# Side-chain changes in a minibinder against a Cro/CI family transcriptional regulator

The surface covered on the target, a Cro/CI family transcriptional regulator, consisted of short helices, their connecting loops and neighbouring strands. It combined a hydrophobic patch with a polar helical face bordered by basic side chains. The binder was a helical protein of 93 residues. All structures and binding effects described here were computed, and none was measured.

Target sequence: MQRIHITAFAQKFGQREASVLLKITQGALSKAIRRGRDIYVTEQPDGSFTAEEVRSFPSQNPEKQQLSEPISA

Starting binder sequence: VNPLFGVDSPEEQEAYAIINKYVDKSSIAAKKGDATEQVRIAKEFLEKNPDESMDTLEDFANQLKDEARKDPKRAAIYNALISVVEDEIRARQ

Predicted starting complex, target first:
């Protein structure tokens, strides 16, 4: 099972091919990469590719309710 | 179908249609080994699309680099076009 950051995935296949594999537009892929979104791509057993986004809310440690180190300014 | 990634605006759809058109022209010229045509393609793109964003120019250059990676024996031919586009990017900064 192989999990690859979307930027590395696009570099490996090229953005045009990567967009085809992920079944998204070239613009959507380009924007996701430019925005630095933490999207990881997994190859499924049937050869298809799925993507999931990892994001913090509001910290990487969800048991913390208090935001003594807030994400936003 | 892809809530993770959003939808392209009409302007973005047109920009990628233009990029894809010129990448395809570059691929045809590369198969002929024609670096002079690559430079002409680059100049035509810039002349006909003077209002394209820096993001569009960078994406165009990046997609040409992708083509060069997929076809290493023709990489130098693609680089002729890439250099013109990257020079324009630098000139705008």
């Amino acid at each position: 099972m192989q999990r690859i950051h979307i930027t590395a995935f696009a570099q490996k296949f090229g953005q045009r091919e990567a967009s085809v594999l992920l079944k998204i537009t070239q613009g959507a892929l380009s924007k996701a990469i430019r925005r630095g979104r933490d999207i990881y791509v997994t190859e499924q057993p049937d050869g298809s590719f799925t993507a999931e986004e990892v994001r913090s809310f509001p910290s990487q440690n969800p048991e913390k309710q208090q935001l003594s180190e807030p994400i936003s300014a | 179908v892809n809530p993770l990634f959003g939808v392209d605006s009409p302007e973005e759809q047109e920009a990628y249609a233009i990029i894809n058109k010129y990448v395809d022209k570059s691929s045809i010229a590369a198969k002929k080994g024609d670096a002079t045509e690559q430079v002409r393609i680059a100049k035509e793109f810039l002349e006909k699309n003077p209002d394209e964003s820096m993001d569009t120019l960078e994406d165009f250059a990046n997609q040409l680099k992708d083509e060069a990676r997929k076809d290493p024996k023709r990489a130098a031919i693609y680089n002729a076009l890439i250099s013109v586009v990257e020079d324009e990017i630098r000139a705008r900064q």

Each round altered the running best, which was initially the starting binder.

## The N-terminal loop and the helical face

In round 1, the binder loop received D8->E. The aspartate had lain against target T25 and G27, with hydrogen bonds to T25 and the backbone of A28. Predicted binding was essentially unchanged, and the change was not kept. The glutamate still bonded to T25 but moved its backbone hydrogen bond to G27, suggesting that the site accommodated a longer acid without profiting from it.

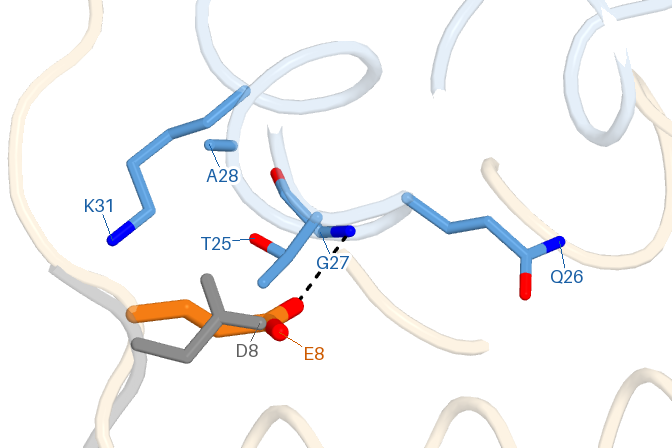
Binder D8->E beside target T25, G27 and A28, with the old side chain in gray, the new one in orange and target residues in blue. Dashes in these pictures mark polar contacts in a single prediction; the text follows the consensus of the predictions, so the two can differ.

Round 2 combined Y16->R in binder helix 1 with D66->F in helix 3. The tyrosine had rested on target Q26 and G27 and hydrogen-bonded to S30, while the aspartate had touched G14 and bonded to the Q15 backbone. The variant came out far behind in the prediction. It could not be placed reliably on the target, and the costs of the two changes could not be separated.

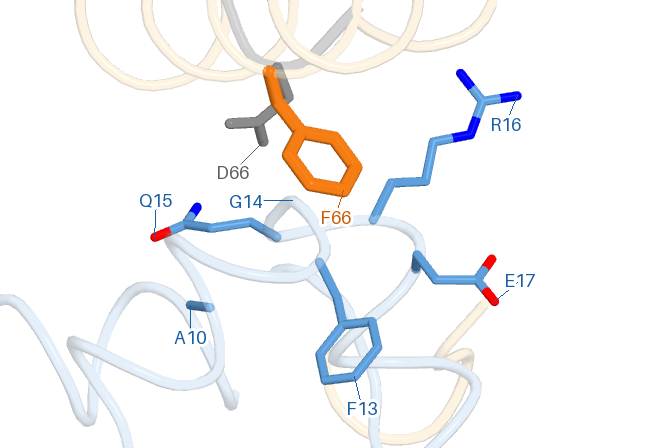
D66->F near target G14, Q15 and R16, with the variant laid onto the earlier design's pose.

Y16->Q was made alone in round 3, replacing the binder ring that had covered target Q26 and G27. Predicted binding was much weaker, with no dependable bound arrangement. Since glutamine can still form hydrogen bonds, the missing ring surface was a likely cause.

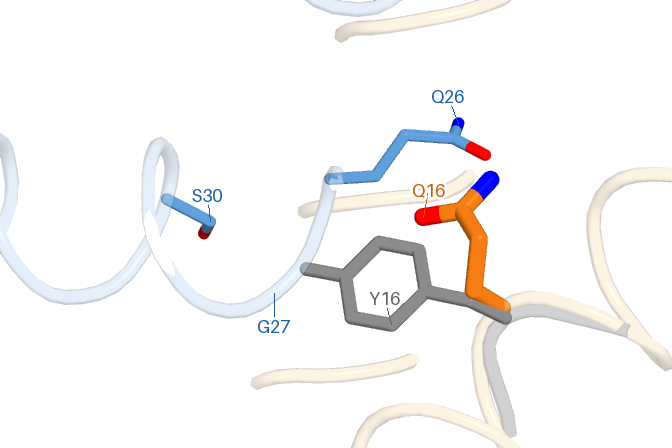
Y16->Q superimposed on the earlier pose, next to target Q26, G27 and S30.

Round 4 paired the binder changes L4->N and N20->H. L4 had packed against target A51 and E52 and made a backbone hydrogen bond to R37; N20 had leaned on R16 and bonded to Q26. The predicted effect was strongly negative, and the binder's position became uncertain. A polar group on the target's strands or a bulkier one beside Q26 could each have contributed.

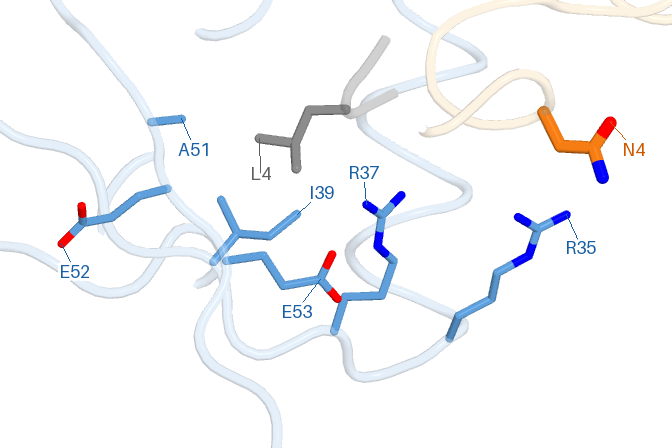
L4->N near target R37, A51 and E52, shown in the earlier design's pose.

In round 5, binder helix 1 took both Y16->R and N20->E. The original residues had shared target Q26, with Y16 also reaching G27 and S30, and N20 reaching R16. The modelled interface deteriorated sharply. No new contacts could be trusted, although removal of the aromatic ring was again a plausible contributor.

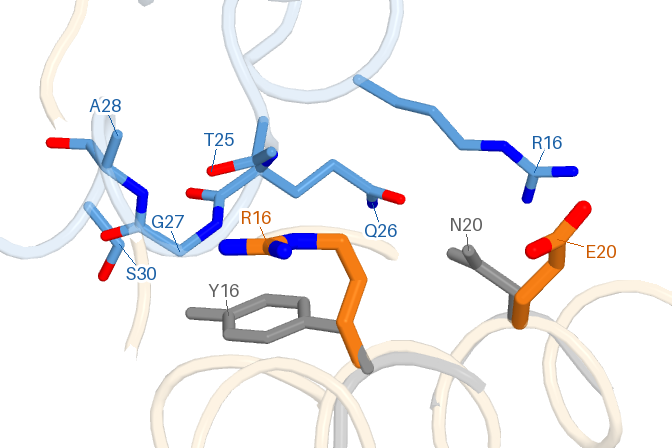
Y16->R and N20->E overlaid on the earlier pose, with target R16, Q26, G27 and S30.

Round 6 introduced D66->L where the binder's aspartate had met target G14 and the backbone of Q15. Predicted binding was weaker, and the placement of the variant was doubtful. A carboxylate can accept hydrogen bonds from exposed backbone amides near the start of a helix, and leucine's inability to do so probably mattered.

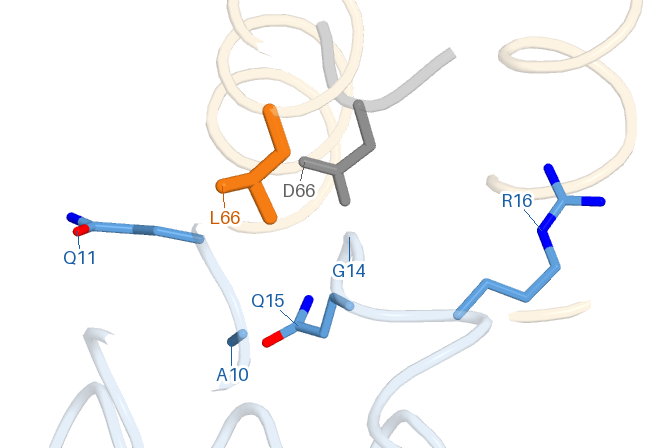
D66->L beside target G14, Q15 and R16.

The binder tyrosine lying over target Q26 and G27 and bonded to S30 was exchanged in round 7, through Y16->S. This change was expected to hurt greatly, and no convincing complex emerged. Serine retained a hydroxyl but presumably lacked the breadth and reach to cover this surface.

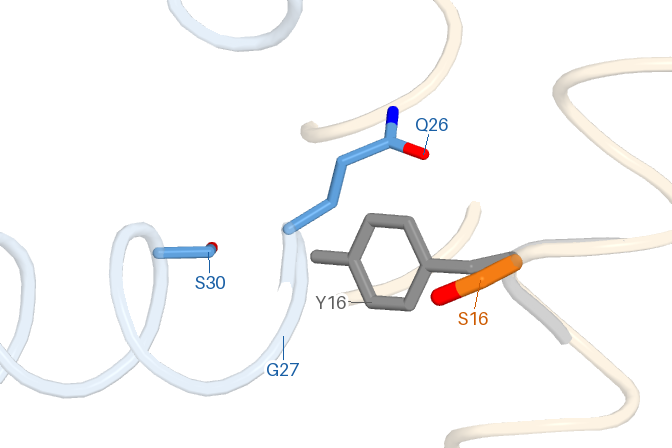
Y16->S placed on the earlier pose, facing target Q26, G27 and S30.

Round 8 made R69->L in binder helix 3, where the arginine had only grazed target Q11. The variant came out behind in the prediction and had no reliable orientation. So slight an original contact did not explain the loss.

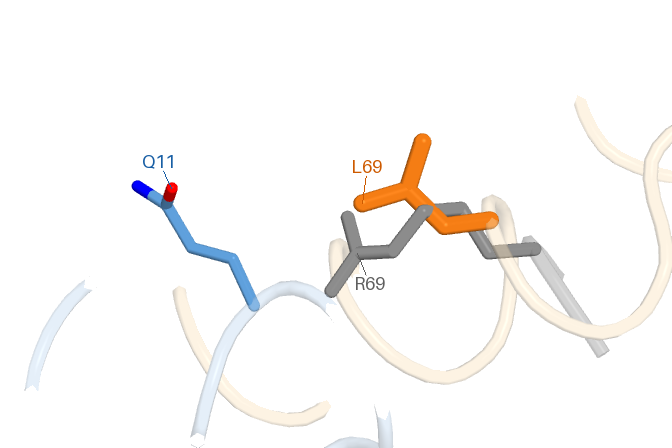
R69->L with target Q11.

In round 9, Y16->F removed the binder hydroxyl that had bonded to target S30, leaving the ring that had rested on Q26 and G27. Predicted binding was much stronger, and the variant became the running best. F16 kept the packing on Q26 and G27, while both the S30 hydrogen bond and one from binder Q63 to target Q26 disappeared. The ring therefore seemed to be the useful part, plausibly because glycine leaves an open surface on which it can lie. The hydroxyl may have cost more to strip of water than its bond repaid.

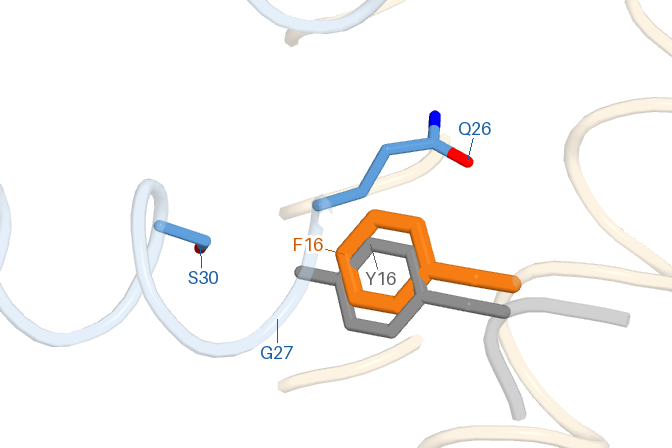
Y16->F against target Q26, G27 and S30.

## The binder's N-terminus and the hydrophobic patch

Round 10 added V1->S and E52->A to the F16 binder, at loop positions that had held no lasting contact with the target. The modelled interface improved, and both changes were carried forward. S1 just brushed target K23, binder A52 still had no steady partner, and a salt bridge from binder D8 to target K31 was lost. These contacts did not account for the gain, and neither change could be credited alone.

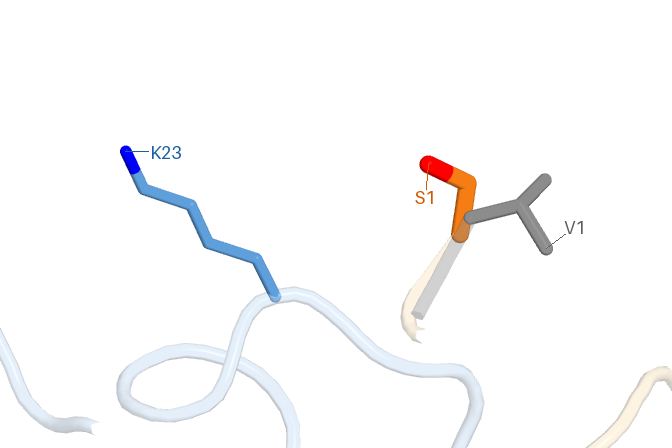
V1->S near target K23.

Round 11 brought together F5->G and F16->I in the binder. F5 had occupied the hydrophobic patch of target I6, I24, A32, I39 and A51, and F16 had covered Q26, G27 and S30. The predicted effect was large and negative, leaving the bound geometry unresolved. Glycine would have left the patch empty, and branched isoleucine may have been a poor stand-in for a flat ring, but their shares were unknown.

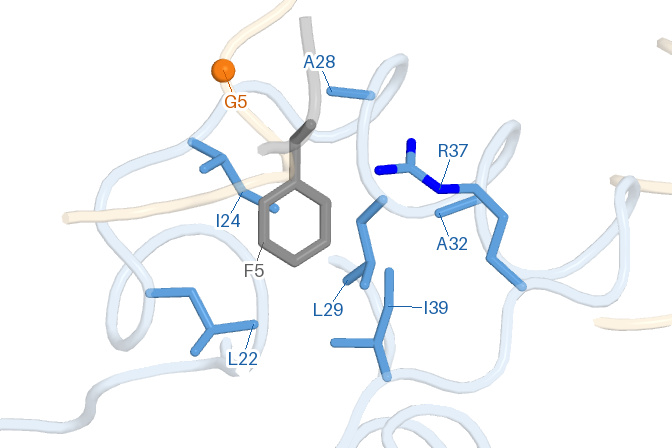
F5->G among target I24, A32 and I39.

F5->L and N20->D followed in round 12, altering the binder ring in that same patch and the amide that had contacted target R16 and Q26. The pair came out far behind in the prediction, without a credible bound structure. Leucine may have underfilled the patch, and aspartate, though opposite in charge to R16, lacks the hydrogen-bond donor of the asparagine side chain.

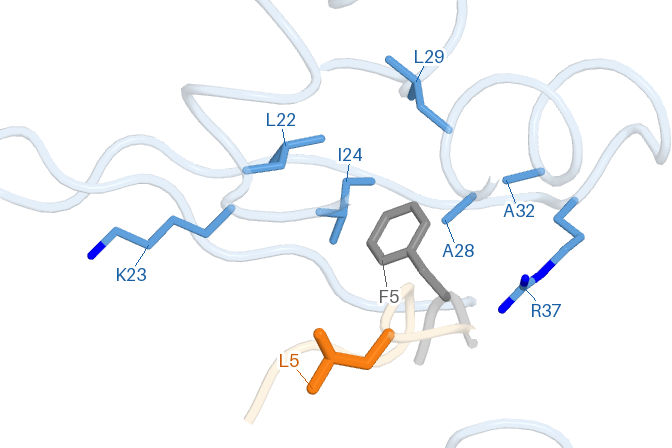
F5->L near target I24, A28 and A32.

## The surface around target R16

In round 13, D24->Y replaced the binder aspartate that had formed a salt bridge with target R16. Predicted binding was far weaker. Y24 found no stable partner and binder N20 lost its packing on R16, although binder F5 gained contact with target A28 and binder K70 paired with target E17. The lost charge pair probably contributed, and the bulky ring may have further disturbed this edge.

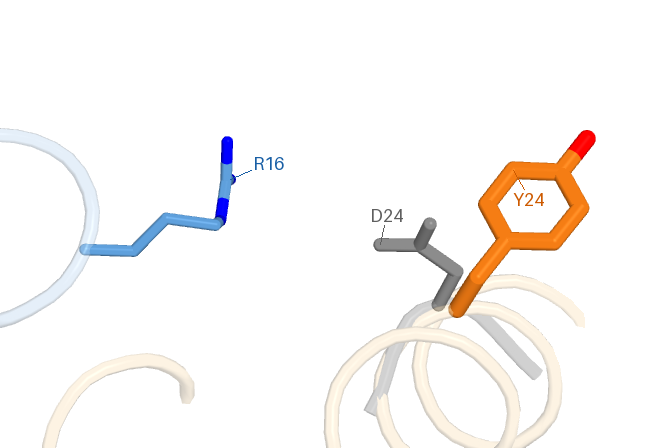
D24->Y beside target R16.

Round 14 combined N20->G with Q63->V. Binder N20 had packed against target R16 and bonded to Q26, whereas binder Q63 had only skimmed Q15, R16 and Q26. The modelled interface deteriorated. V63 now rested on R16, but G20 scarcely reached it and made no bond to Q26, so the new packing apparently did not make up for the missing amide. Glycine may also have loosened helix 1.

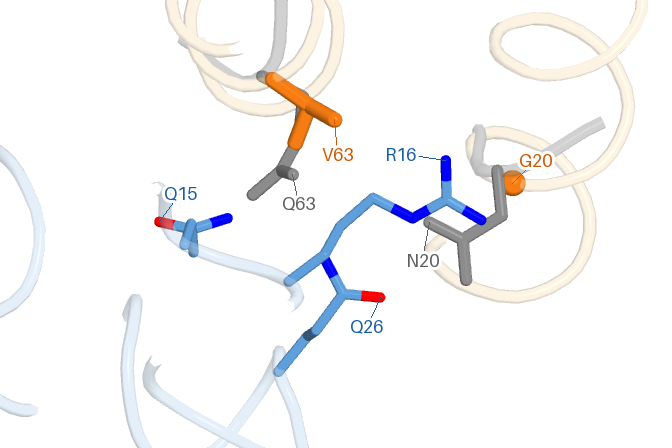
Q63->V and N20->G around target Q15, R16 and Q26.

The binder changes in round 15 were F5->L, at the hydrophobic patch, and D24->A, at the salt bridge to target R16. Together they were expected to hurt. L5 made only glancing contact with target K23 and I24, and A24 had no steady contact. Binder L4 came away from target A51 and E52, and N20 from R16. Binder V7 gained a backbone hydrogen bond to target K31, but binder K70 approached the like-charged R16. Both regions seemed to have loosened, though the penalty was smaller than for D24->Y alone, consistent with an added cost of bulk at position 24.

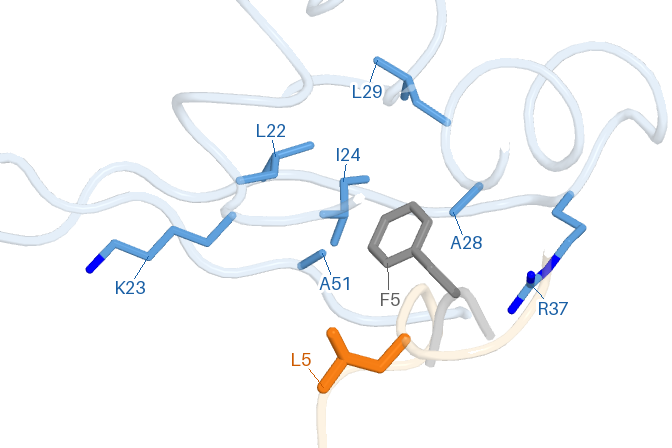
F5->L with target K23, I24 and A51.

## The interface rim and the binder's body

Round 16 made S1->Q at the binder terminus, where serine had lightly touched target K23. The predicted effect was about neutral, so S1 stayed. Glutamine made the same marginal contact, and its extra length apparently found nothing further to engage.

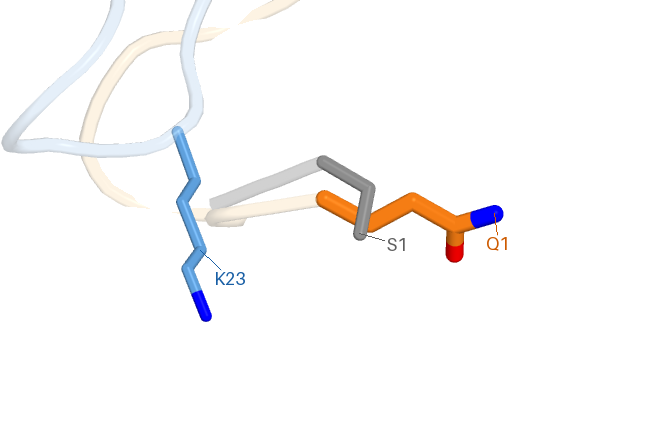
S1->Q next to target K23.

In round 17, Q38->A and L81->A shortened side chains in binder helices 2 and 4, neither of which had been in sustained contact with the target. The variant came out ahead in the prediction and became the running best. Neither alanine engaged the target, so the contacts offered no explanation. An effect on the binder's own fold was possible, but could not be assigned to either change.

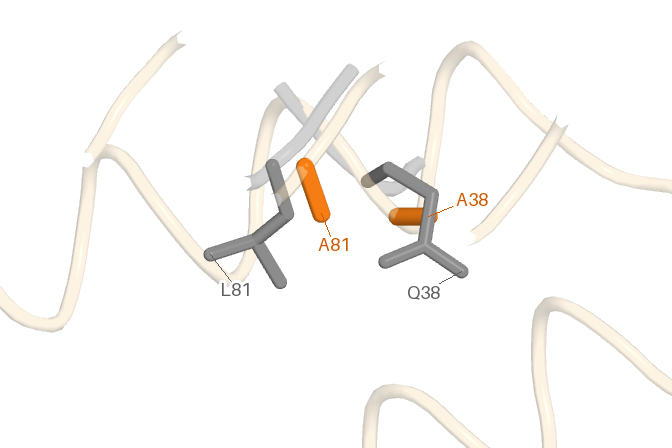
Q38->A and L81->A, with no target residue close enough to be drawn.

Round 18 joined N2->W to N20->D. Binder N2 had brushed target L22, K23 and I24, while N20 had contacted R16 and bonded to Q26. Predicted binding was much weaker, and the complex could not be modelled with confidence. N20->D had also been present in round 12, which cast suspicion on it, but crowding of the loop by tryptophan could not be excluded.

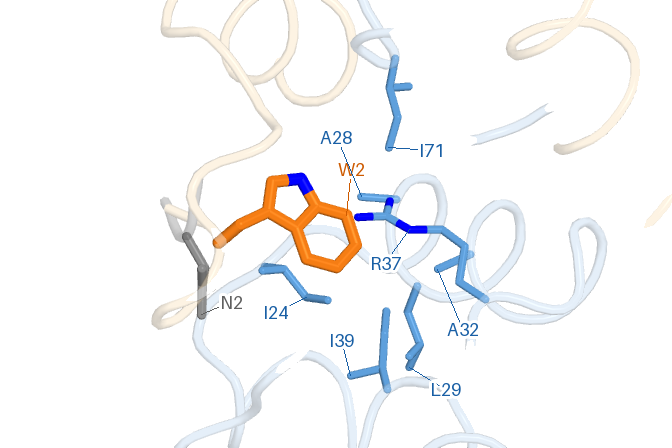
N2->W near target I24, A32 and I39.

In round 19, S1->D put an acid at the binder position that had grazed target K23. The variant came out roughly level in the prediction, and the running best was retained. D1 remained in only faint contact with the lysine, perhaps because the chain end was too mobile to hold a salt bridge.

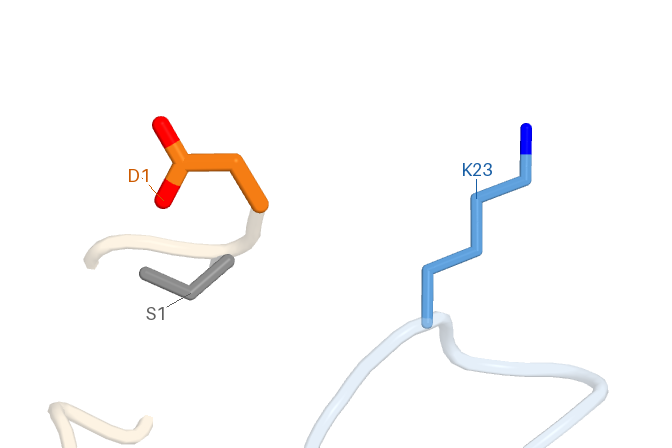
S1->D beside target K23.

## The interface as a whole

The best design overall came from round 17 and carried V1->S, Y16->F, Q38->A, E52->A and L81->A. Its predicted binding was much stronger than that of the starting binder, and its interface was modelled with confidence.

Final binder sequence: SNPLFGVDSPEEQEAFAIINKYVDKSSIAAKKGDATEAVRIAKEFLEKNPDASMDTLEDFANQLKDEARKDPKRAAIYNAAISVVEDEIRARQ

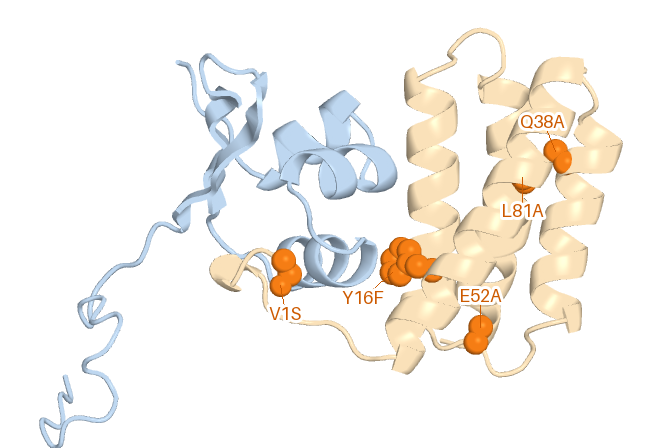
The whole final complex, with the target in pale blue, the binder in pale orange and side chains that differ from the start as orange spheres.

The predictions favored nonpolar binder side chains at two sites. In the loop, F5 filled the patch of target I6, I24, A32, I39 and A51, with L4 lying along the adjoining strands. On helix 1, an aromatic ring at position 16 covered target Q26, G27 and S30, and phenylalanine was strongly preferred to tyrosine.

Around these, the favored design matched the target's polar groups. Binder N20 offered a neutral amide to target Q26, while D8 and D66 hydrogen-bonded to T25 and the Q15 backbone, respectively. Binder acids met the basic border: D24 paired with R16, E12 with K31, and D55, E58 and D59 with R34, although of these only D24 was varied.

The predictions argued against small or flexible polar residues at binder position 16, and against replacing D24 with tyrosine or D66 or R69 with leucine. Shrinking F5, making L4 polar and replacing N20 were also disfavored, though only in combined changes. Position 1 tolerated several polar side chains, and the gains involving peripheral positions had no evident basis in target contacts.